Designing a minibinder against a BLUF domain-containing protein

This site on a BLUF domain-containing protein from Flavobacteriaceae poses a mixed chemical problem. A loop offers backbone groups that need hydrogen-bond partners, while a neighboring helix mingles oily side chains with polar ones, and a 64-residue minibinder has to suit both. All structures and binding changes here come from computer prediction, not from laboratory measurement.

Target sequence: MLKTICYKSQTNPVLTLIDFEALFNQTQQKNNNNNITGVLVNKNDIFFQILEGDSILLDAVYEKIKKDHRHSKITELLNKPIKQVCFKSFDIGYSVINDTETLYSLHRFVKTLQDNNIENSDFFFKIIESLLYEN

Starting binder sequence: QVIKRFNIENPNDVANFFREKGLMFFAAADGDKIYFLAFPKDSKKGKDYHYIYDLEKKILEEIQ

The predicted pose of the binder on its target:
């Protein structure tokens, strides 16, 4: 059974630029190797993540994410079964976004998904929009 | 609507098509369609390109 898990959290303020880069590379590599698709967004002191994949695997990964000291104050935004994954994997099915210009590209992409009534796209669009324009 | 059409047998060839042009991309699937947004690695110069790949017809279409 496939599911999606979506959350946001606060980055640990002690993380250095090198710590962020290591986290991003590890996350992308592990998720791609495990057939987990989605995105990790870092904007200011916030992480936002979309995870898609096998339900049993995602639950185990999410428990590890909840215990990760590199962030805190995790807010679960979505955790439900899905009929199919939204973010398609080709070589890179999991994306890490840590700059504003790429976040604008993601925003435009999810707008296209919303216009085509893709499952959960309205929810994703609203969250990404708030990340771009929040104070 | 449709600006350009390509016959592409394998969806992985779509990913290679973007990489050869120096484009990053997001991809999302819904049924027999894959939606792409392709954008330059230097997003400051970027125009985004929207594509839909039909898995059944094996056609990639650029959409305005």
């Amino acid at each position: 059974m496939l599911k999606t898990i979506c959350y946001k959290s606060q980055t640990n303020p002690v993380l250095t630029l090198i710590d962020f880069e290591a986290l991003f590379n590890q996350t992308q590599q592990k998720n791609n190797n495990n057939n987990i698709t989605g995105v990790l967004v870092n904007k200011n002191d916030i992480f936002f993540q979309i995870l898609e994949g096998d339900s049993i695997l995602l639950d185990a990964v999410y428990e590890k994410i909840k215990k990760d000291h590199r962030h805190s104050k995790i807010t679960e935004l979505l955790n439900k079964p899905i009929k199919q994954v939204c973010f398609k994997s080709f070589d890179i099915g999991y994306s890490v976004i840590n700059d504003t210009e790429t976040l604008y590209s993601l925003h435009r992409f999810v707008k296209t998904l919303q216009d085509n009534n893709i499952e959960n796209s309205d929810f994703f669009f609203k969250i990404i929009e708030s990340l771009l324009y929040e104070n | 609507q449709v600006i350009k059409r390509f016959n592409i047998e394998n969806p992985n060839d779509v990913a290679n098509f973007f990489r050869e042009k120096g484009l990053m991309f997001f991809a999302a699937a819904d049924g027999d369609k894959i939606y792409f947004l392709a954008f330059p690695k230097d997003s400051k110069k970027g125009k985004d390109y929207h594509y839909i790949y039909d898995l059944e017809k094996k056609i990639l279409e650029e959409i305005q």

The binder's second strand pairs with the backbone of target C86 and K88, its first helix meets target F90 and D91, and its sheet faces the target helix around F109. Each candidate mutates the working design, meaning the best binder so far.

Binder H50, on the fourth strand, hydrogen-bonds to target T112. Is H50F a good or bad idea for binding? Neither, really: predicted binding holds steady, and histidine stays. The phenylalanine rests against T112, while binder Y35 loses target I118. The new packing may just offset what is lost.

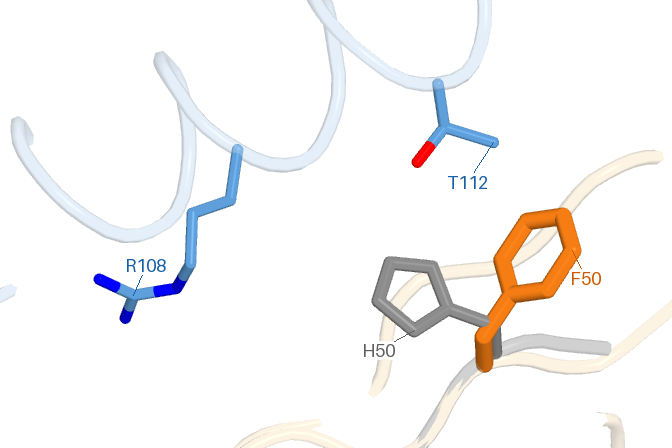
H50F near target R108 and T112, with the old side chain gray, the new one orange and target residues blue. Here and below, any dashes link polar atoms that lie close in one sampled model; the text goes by what most predictions agree on, which may be fewer bonds.

Binder F26, on the second strand, nestles among target I97, S105, L106 and F109. Would F26M bind less well than the working design? Yes, less well by prediction, so it is dropped. No reliable bound structure emerges, but flexible methionine may fill this largely hydrophobic patch less snugly.

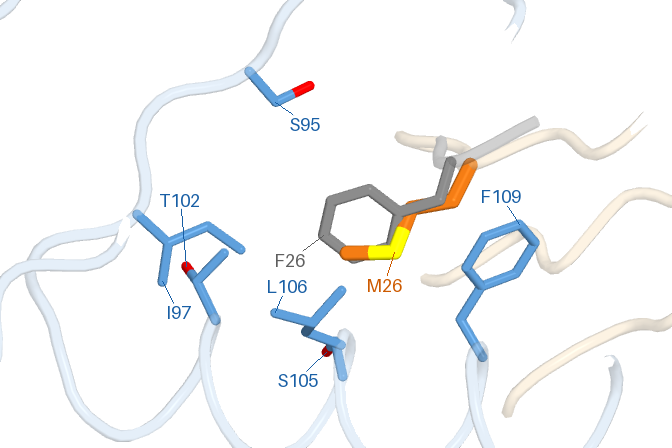
F26M among target S95, I97, T102, S105, L106 and F109.

Next along that strand, binder A27 pairs its backbone with target K88 and touches target F90. Does A27D improve binding? No, it makes predicted binding worse, and alanine stays. The binder's placement becomes uncertain, plausibly because a larger, charged group fits poorly beside F90.

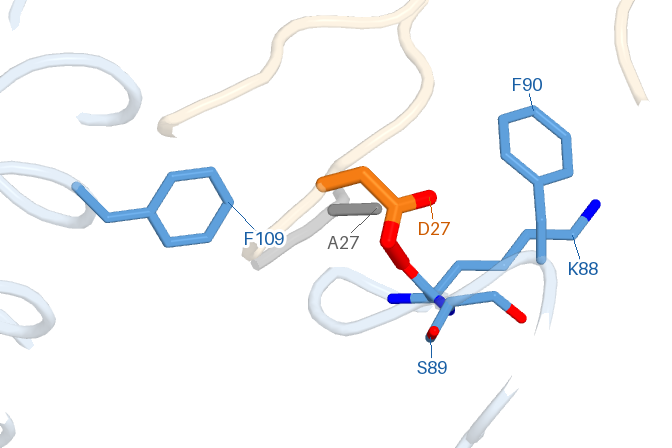
A27D with target K88, S89, F90 and F109.

Binder I8, on the first strand, makes no consistent contact with the target. Is there any binding penalty from I8F? None; the prediction is a bonus, and I8F joins the working design. F8 has no steady contact either. Elsewhere, binder R19 gains a hydrogen bond to the backbone of target F90, while binder G31 and I34 lose contact with target Q84 and K88, respectively. These shifts do not clearly explain the gain, which may arise within the binder's fold.

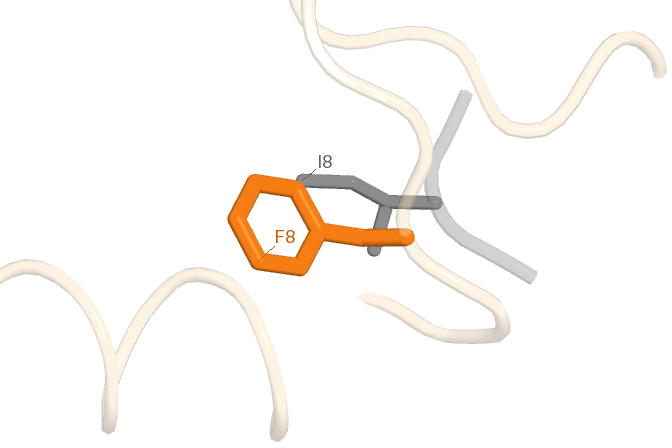
I8F, with no target residue close enough to be drawn.

In the first helix, binder N12 grazes target F90, and binder R19 bonds to F90's backbone and forms a salt bridge with target D91. On the second strand, binder D30 hydrogen-bonds to target Q84 and touches target I118. Is N12F+R19I+D30W a good or bad idea? A bad idea: predicted binding drops sharply, and the set is discarded. No dependable complex is found. Losing the salt bridge or adding bulk could be responsible, but no single mutation can be blamed.

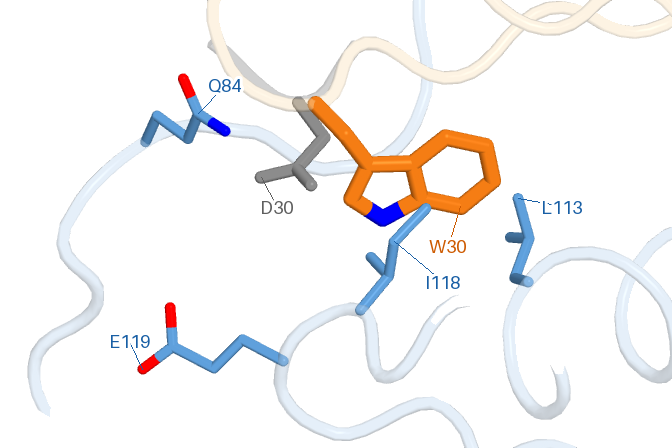
D30W, with the variant laid onto the earlier design's pose, near target Q84, L113, I118 and E119.

Across the binder's sheet, F26 contacts target I97, S105, L106 and F109, binder F36 touches target F90, and binder H50 bonds to target T112. Would F26I+F36V+H50L bind less well than the working design? No, it is predicted to bind about as well, and it is not adopted. I26 meets target F87, S95, I97 and F109, V36 retains F90, and L50 meets target R108 and F109. Binder V14 and F18 also reach F90, while R19 loses its bond to that backbone. Gains and losses may cancel.

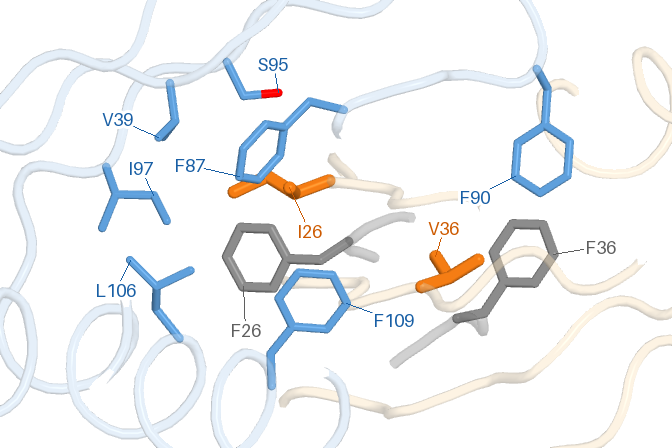
F26I+F36V with target V39, F87, F90, S95, I97, L106 and F109.

Binder F39, on the third strand, lies against target T102 and S105. Does F39Y improve binding? No, it is roughly neutral in the prediction and is set aside. Tyrosine keeps the same partners, and binder F25 picks up target I92. The added hydroxyl seems tolerated without finding a hydrogen bond on the target.

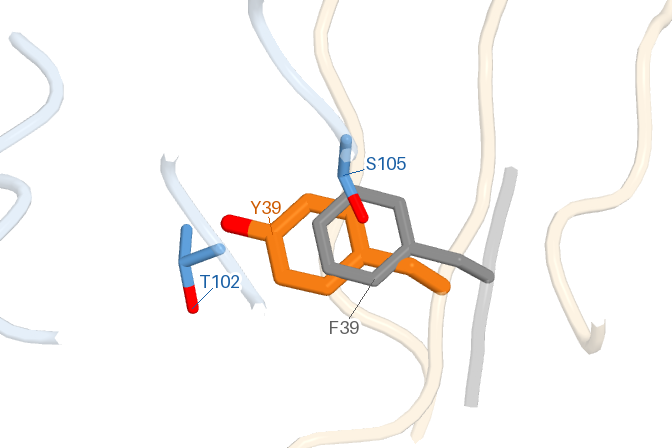
F39Y beside target T102 and S105.

Binder A27 still pairs with target K88, its methyl group against target F90. Is there any penalty from A27I? Yes, a large predicted penalty, so it is rejected. The binder cannot be placed with confidence. Since isoleucine is uncharged, crowding is a likelier common cause at this position than charge.

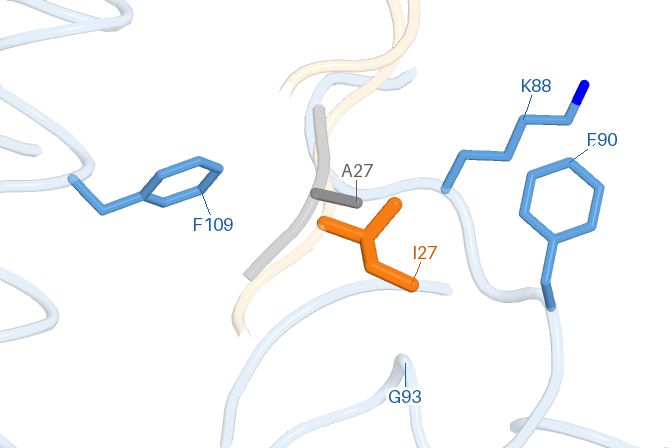
A27I with target K88, F90, G93 and F109.

Binder A29, also on the second strand, pairs its backbone with target C86 and touches target K88. Is A29Q a good or bad idea? A good idea: predicted affinity rises, and the mutation is kept. Glutamine preserves the pairing and hydrogen-bonds to K88, which binder I34 now touches again. A longer, polar side chain probably suits the lysine's charged tip.

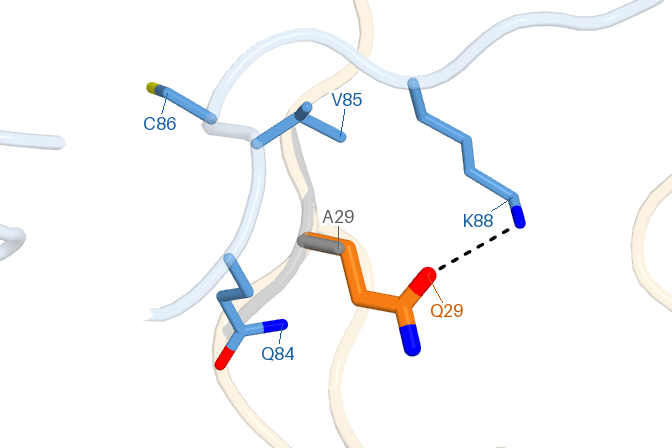
A29Q alongside target Q84, V85, C86 and K88.

Its neighbor, binder D30, now contacts only target I118. Would D30T bind less well than the working design? Yes, modelled binding weakens, and aspartate stays. Threonine still touches I118, and binder Y35 gains a hydrogen bond to target N116, so the contacts do not explain the loss.

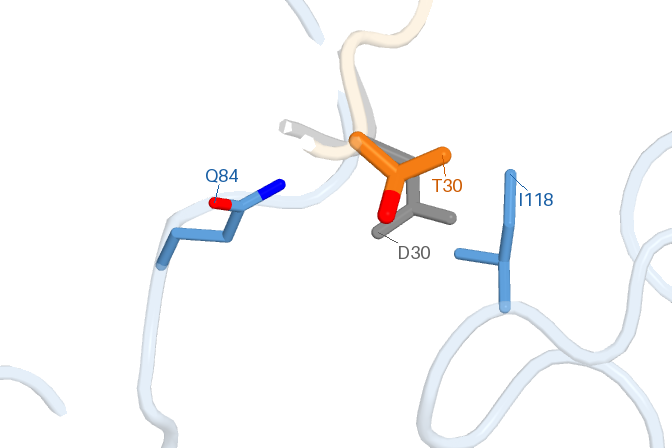
D30T near target Q84 and I118.

Binder H50 still hydrogen-bonds to target T112. Does H50L alone improve binding? Yes, according to the prediction, and it is carried forward. Leucine sits against T112. Binder F26, Y35 and L37 gain contacts with target F87, N116 and S105, respectively, while binder A28 and Y35 lose target C86 and L113. Because phenylalanine is neutral here in the starting design, leucine's shape may matter as much as its oiliness.

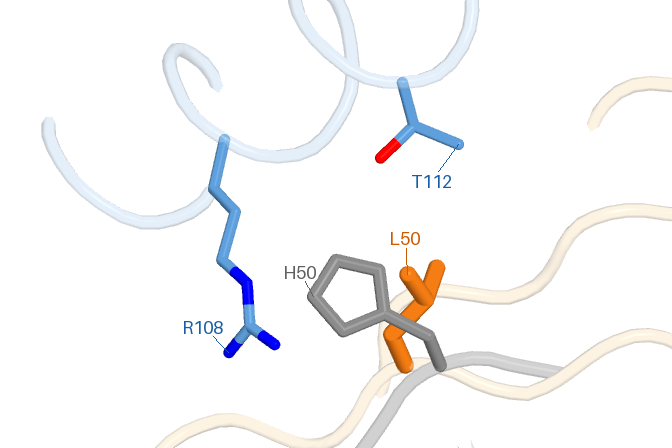
H50L beside target R108 and T112.

Binder L37, on the third strand, presses against target S105, R108 and F109. Is there any penalty from L37S? Yes, a predicted penalty, so leucine remains. Serine reaches only F109, and binder F26 loses target F87. Although contacts with target C86 and L113 return elsewhere, the small polar side chain probably leaves the helix poorly covered.

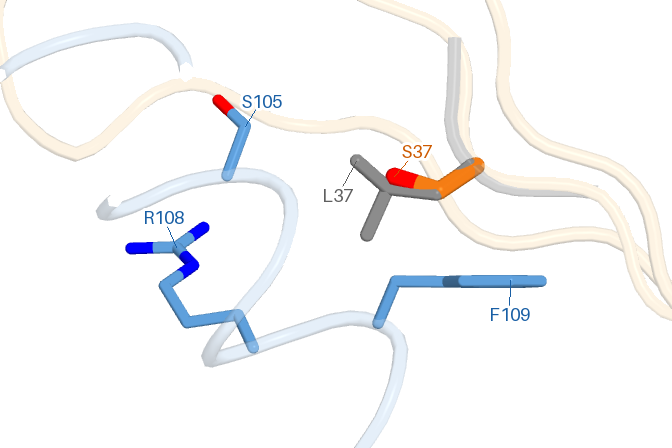
L37S facing target S105, R108 and F109.

On the same strand, binder Y35 touches target N116 and I118 and hydrogen-bonds to N116. Is Y35F a good or bad idea? A good idea: computed affinity rises, and the working design takes it up. Phenylalanine gives up the hydrogen bond and lies against target T112 and N116. The hydroxyl may cost more to pull out of water than its bond repays.

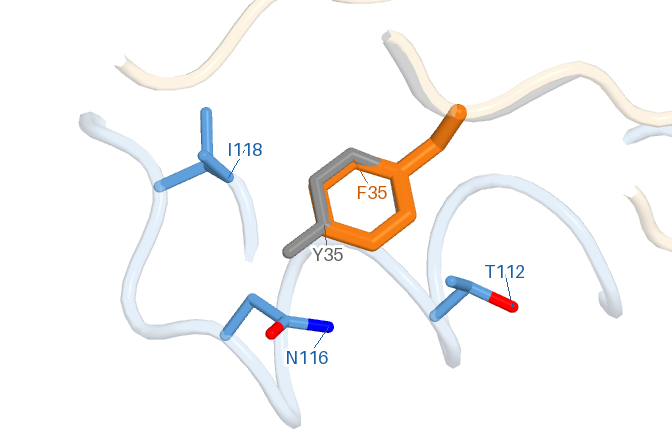
Y35F with target T112, N116 and I118.

Back in the first helix, binder N12 only brushes target F90. Would N12S bind less well than the working design? No, it is expected to bind about as well, and asparagine stays. Serine's contact with F90 is equally faint, which likely explains why little changes.

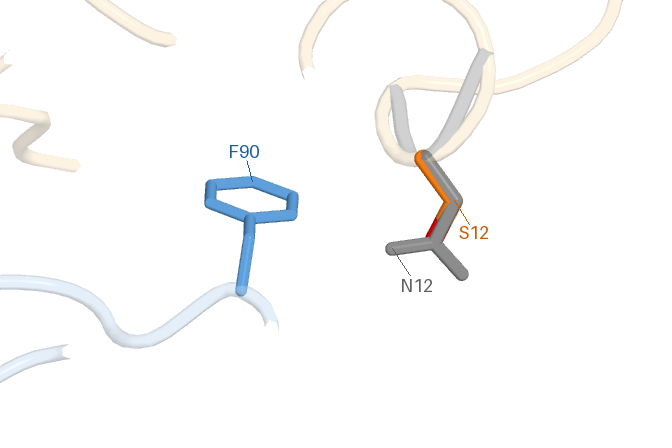
N12S near target F90.

Binder A27 remains paired with target K88 and tucked against target F90. Does A27K improve binding? No, it makes predicted binding far worse and is discarded, with no trustworthy bound arrangement. Acidic, hydrophobic and basic replacements all lose here, suggesting too little room for anything much larger than alanine.

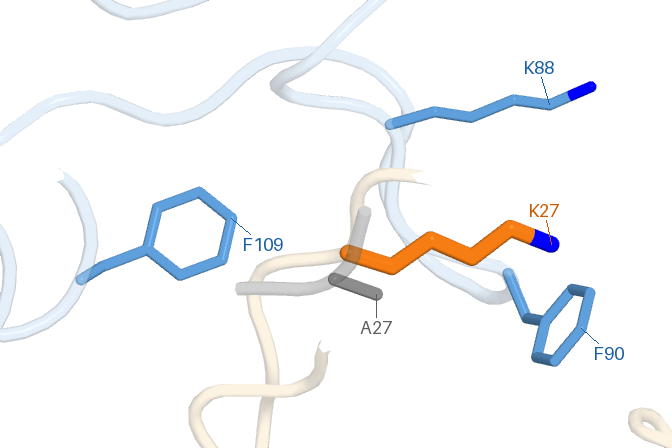
A27K with target K88, F90 and F109.

In the binder's first helix, P11 touches target F90 and N12 skims it, while binder F39 meets target T102 and S105. Is there any penalty from P11A+N12Q+F39Y? None; it brings a predicted bonus, and all three are kept. A11 and Y39 retain their predecessors' partners, while Q12 settles against F90 and hydrogen-bonds to target D91. Glutamine's reach is a plausible explanation, and F39Y alone is neutral in an earlier design, but no candidate separates N12Q from P11A or from a joint effect.

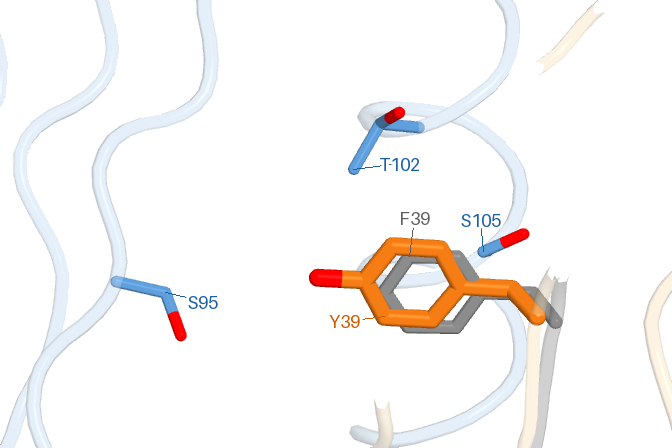
F39Y with target S95, T102 and S105.

That candidate is the best overall. It carries I8F+P11A+N12Q+A29Q+Y35F+F39Y+H50L and is predicted to bind far better than the starting design, with a confidently modelled interface.

Final binder sequence: QVIKRFNFENAQDVANFFREKGLMFFAAQDGDKIFFLAYPKDSKKGKDYLYIYDLEKKILEEIQ

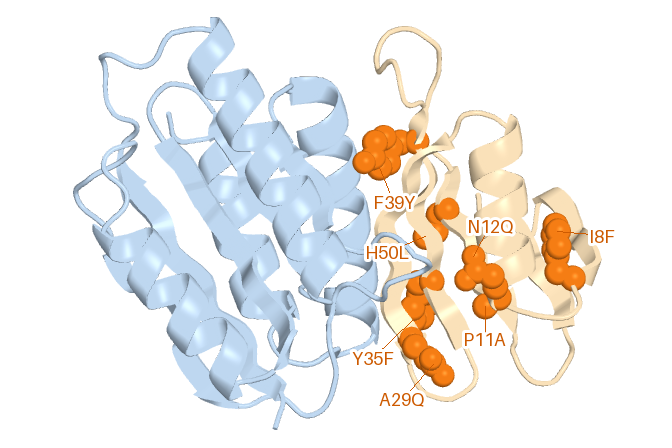
The whole final complex, with the target pale blue, the binder pale orange and side chains that differ from the start as orange spheres.

The predictions favor a binder whose second strand pairs closely with the target loop, with small alanine at 27 and a glutamine at 29 that can hydrogen-bond to target K88. Against the target helix they favor hydrophobic side chains: phenylalanine at binder positions 26 and 35, and leucine at 37 and 50. Position 39 accepts phenylalanine or tyrosine, and phenylalanine at 8 appears to help indirectly. The best design surrounds target F90 with binder A11, Q12, A15, F25, A27 and F36, while binder Q12 and R19 give target D91 polar partners.

The predictions argue against enlarging binder A27, shrinking L37 to serine, placing methionine at 26 or threonine at 30, and combining N12F+R19I+D30W. Nor do they reward every hydrogen bond, since beside target T112 and N116 they prefer well-fitting nonpolar side chains.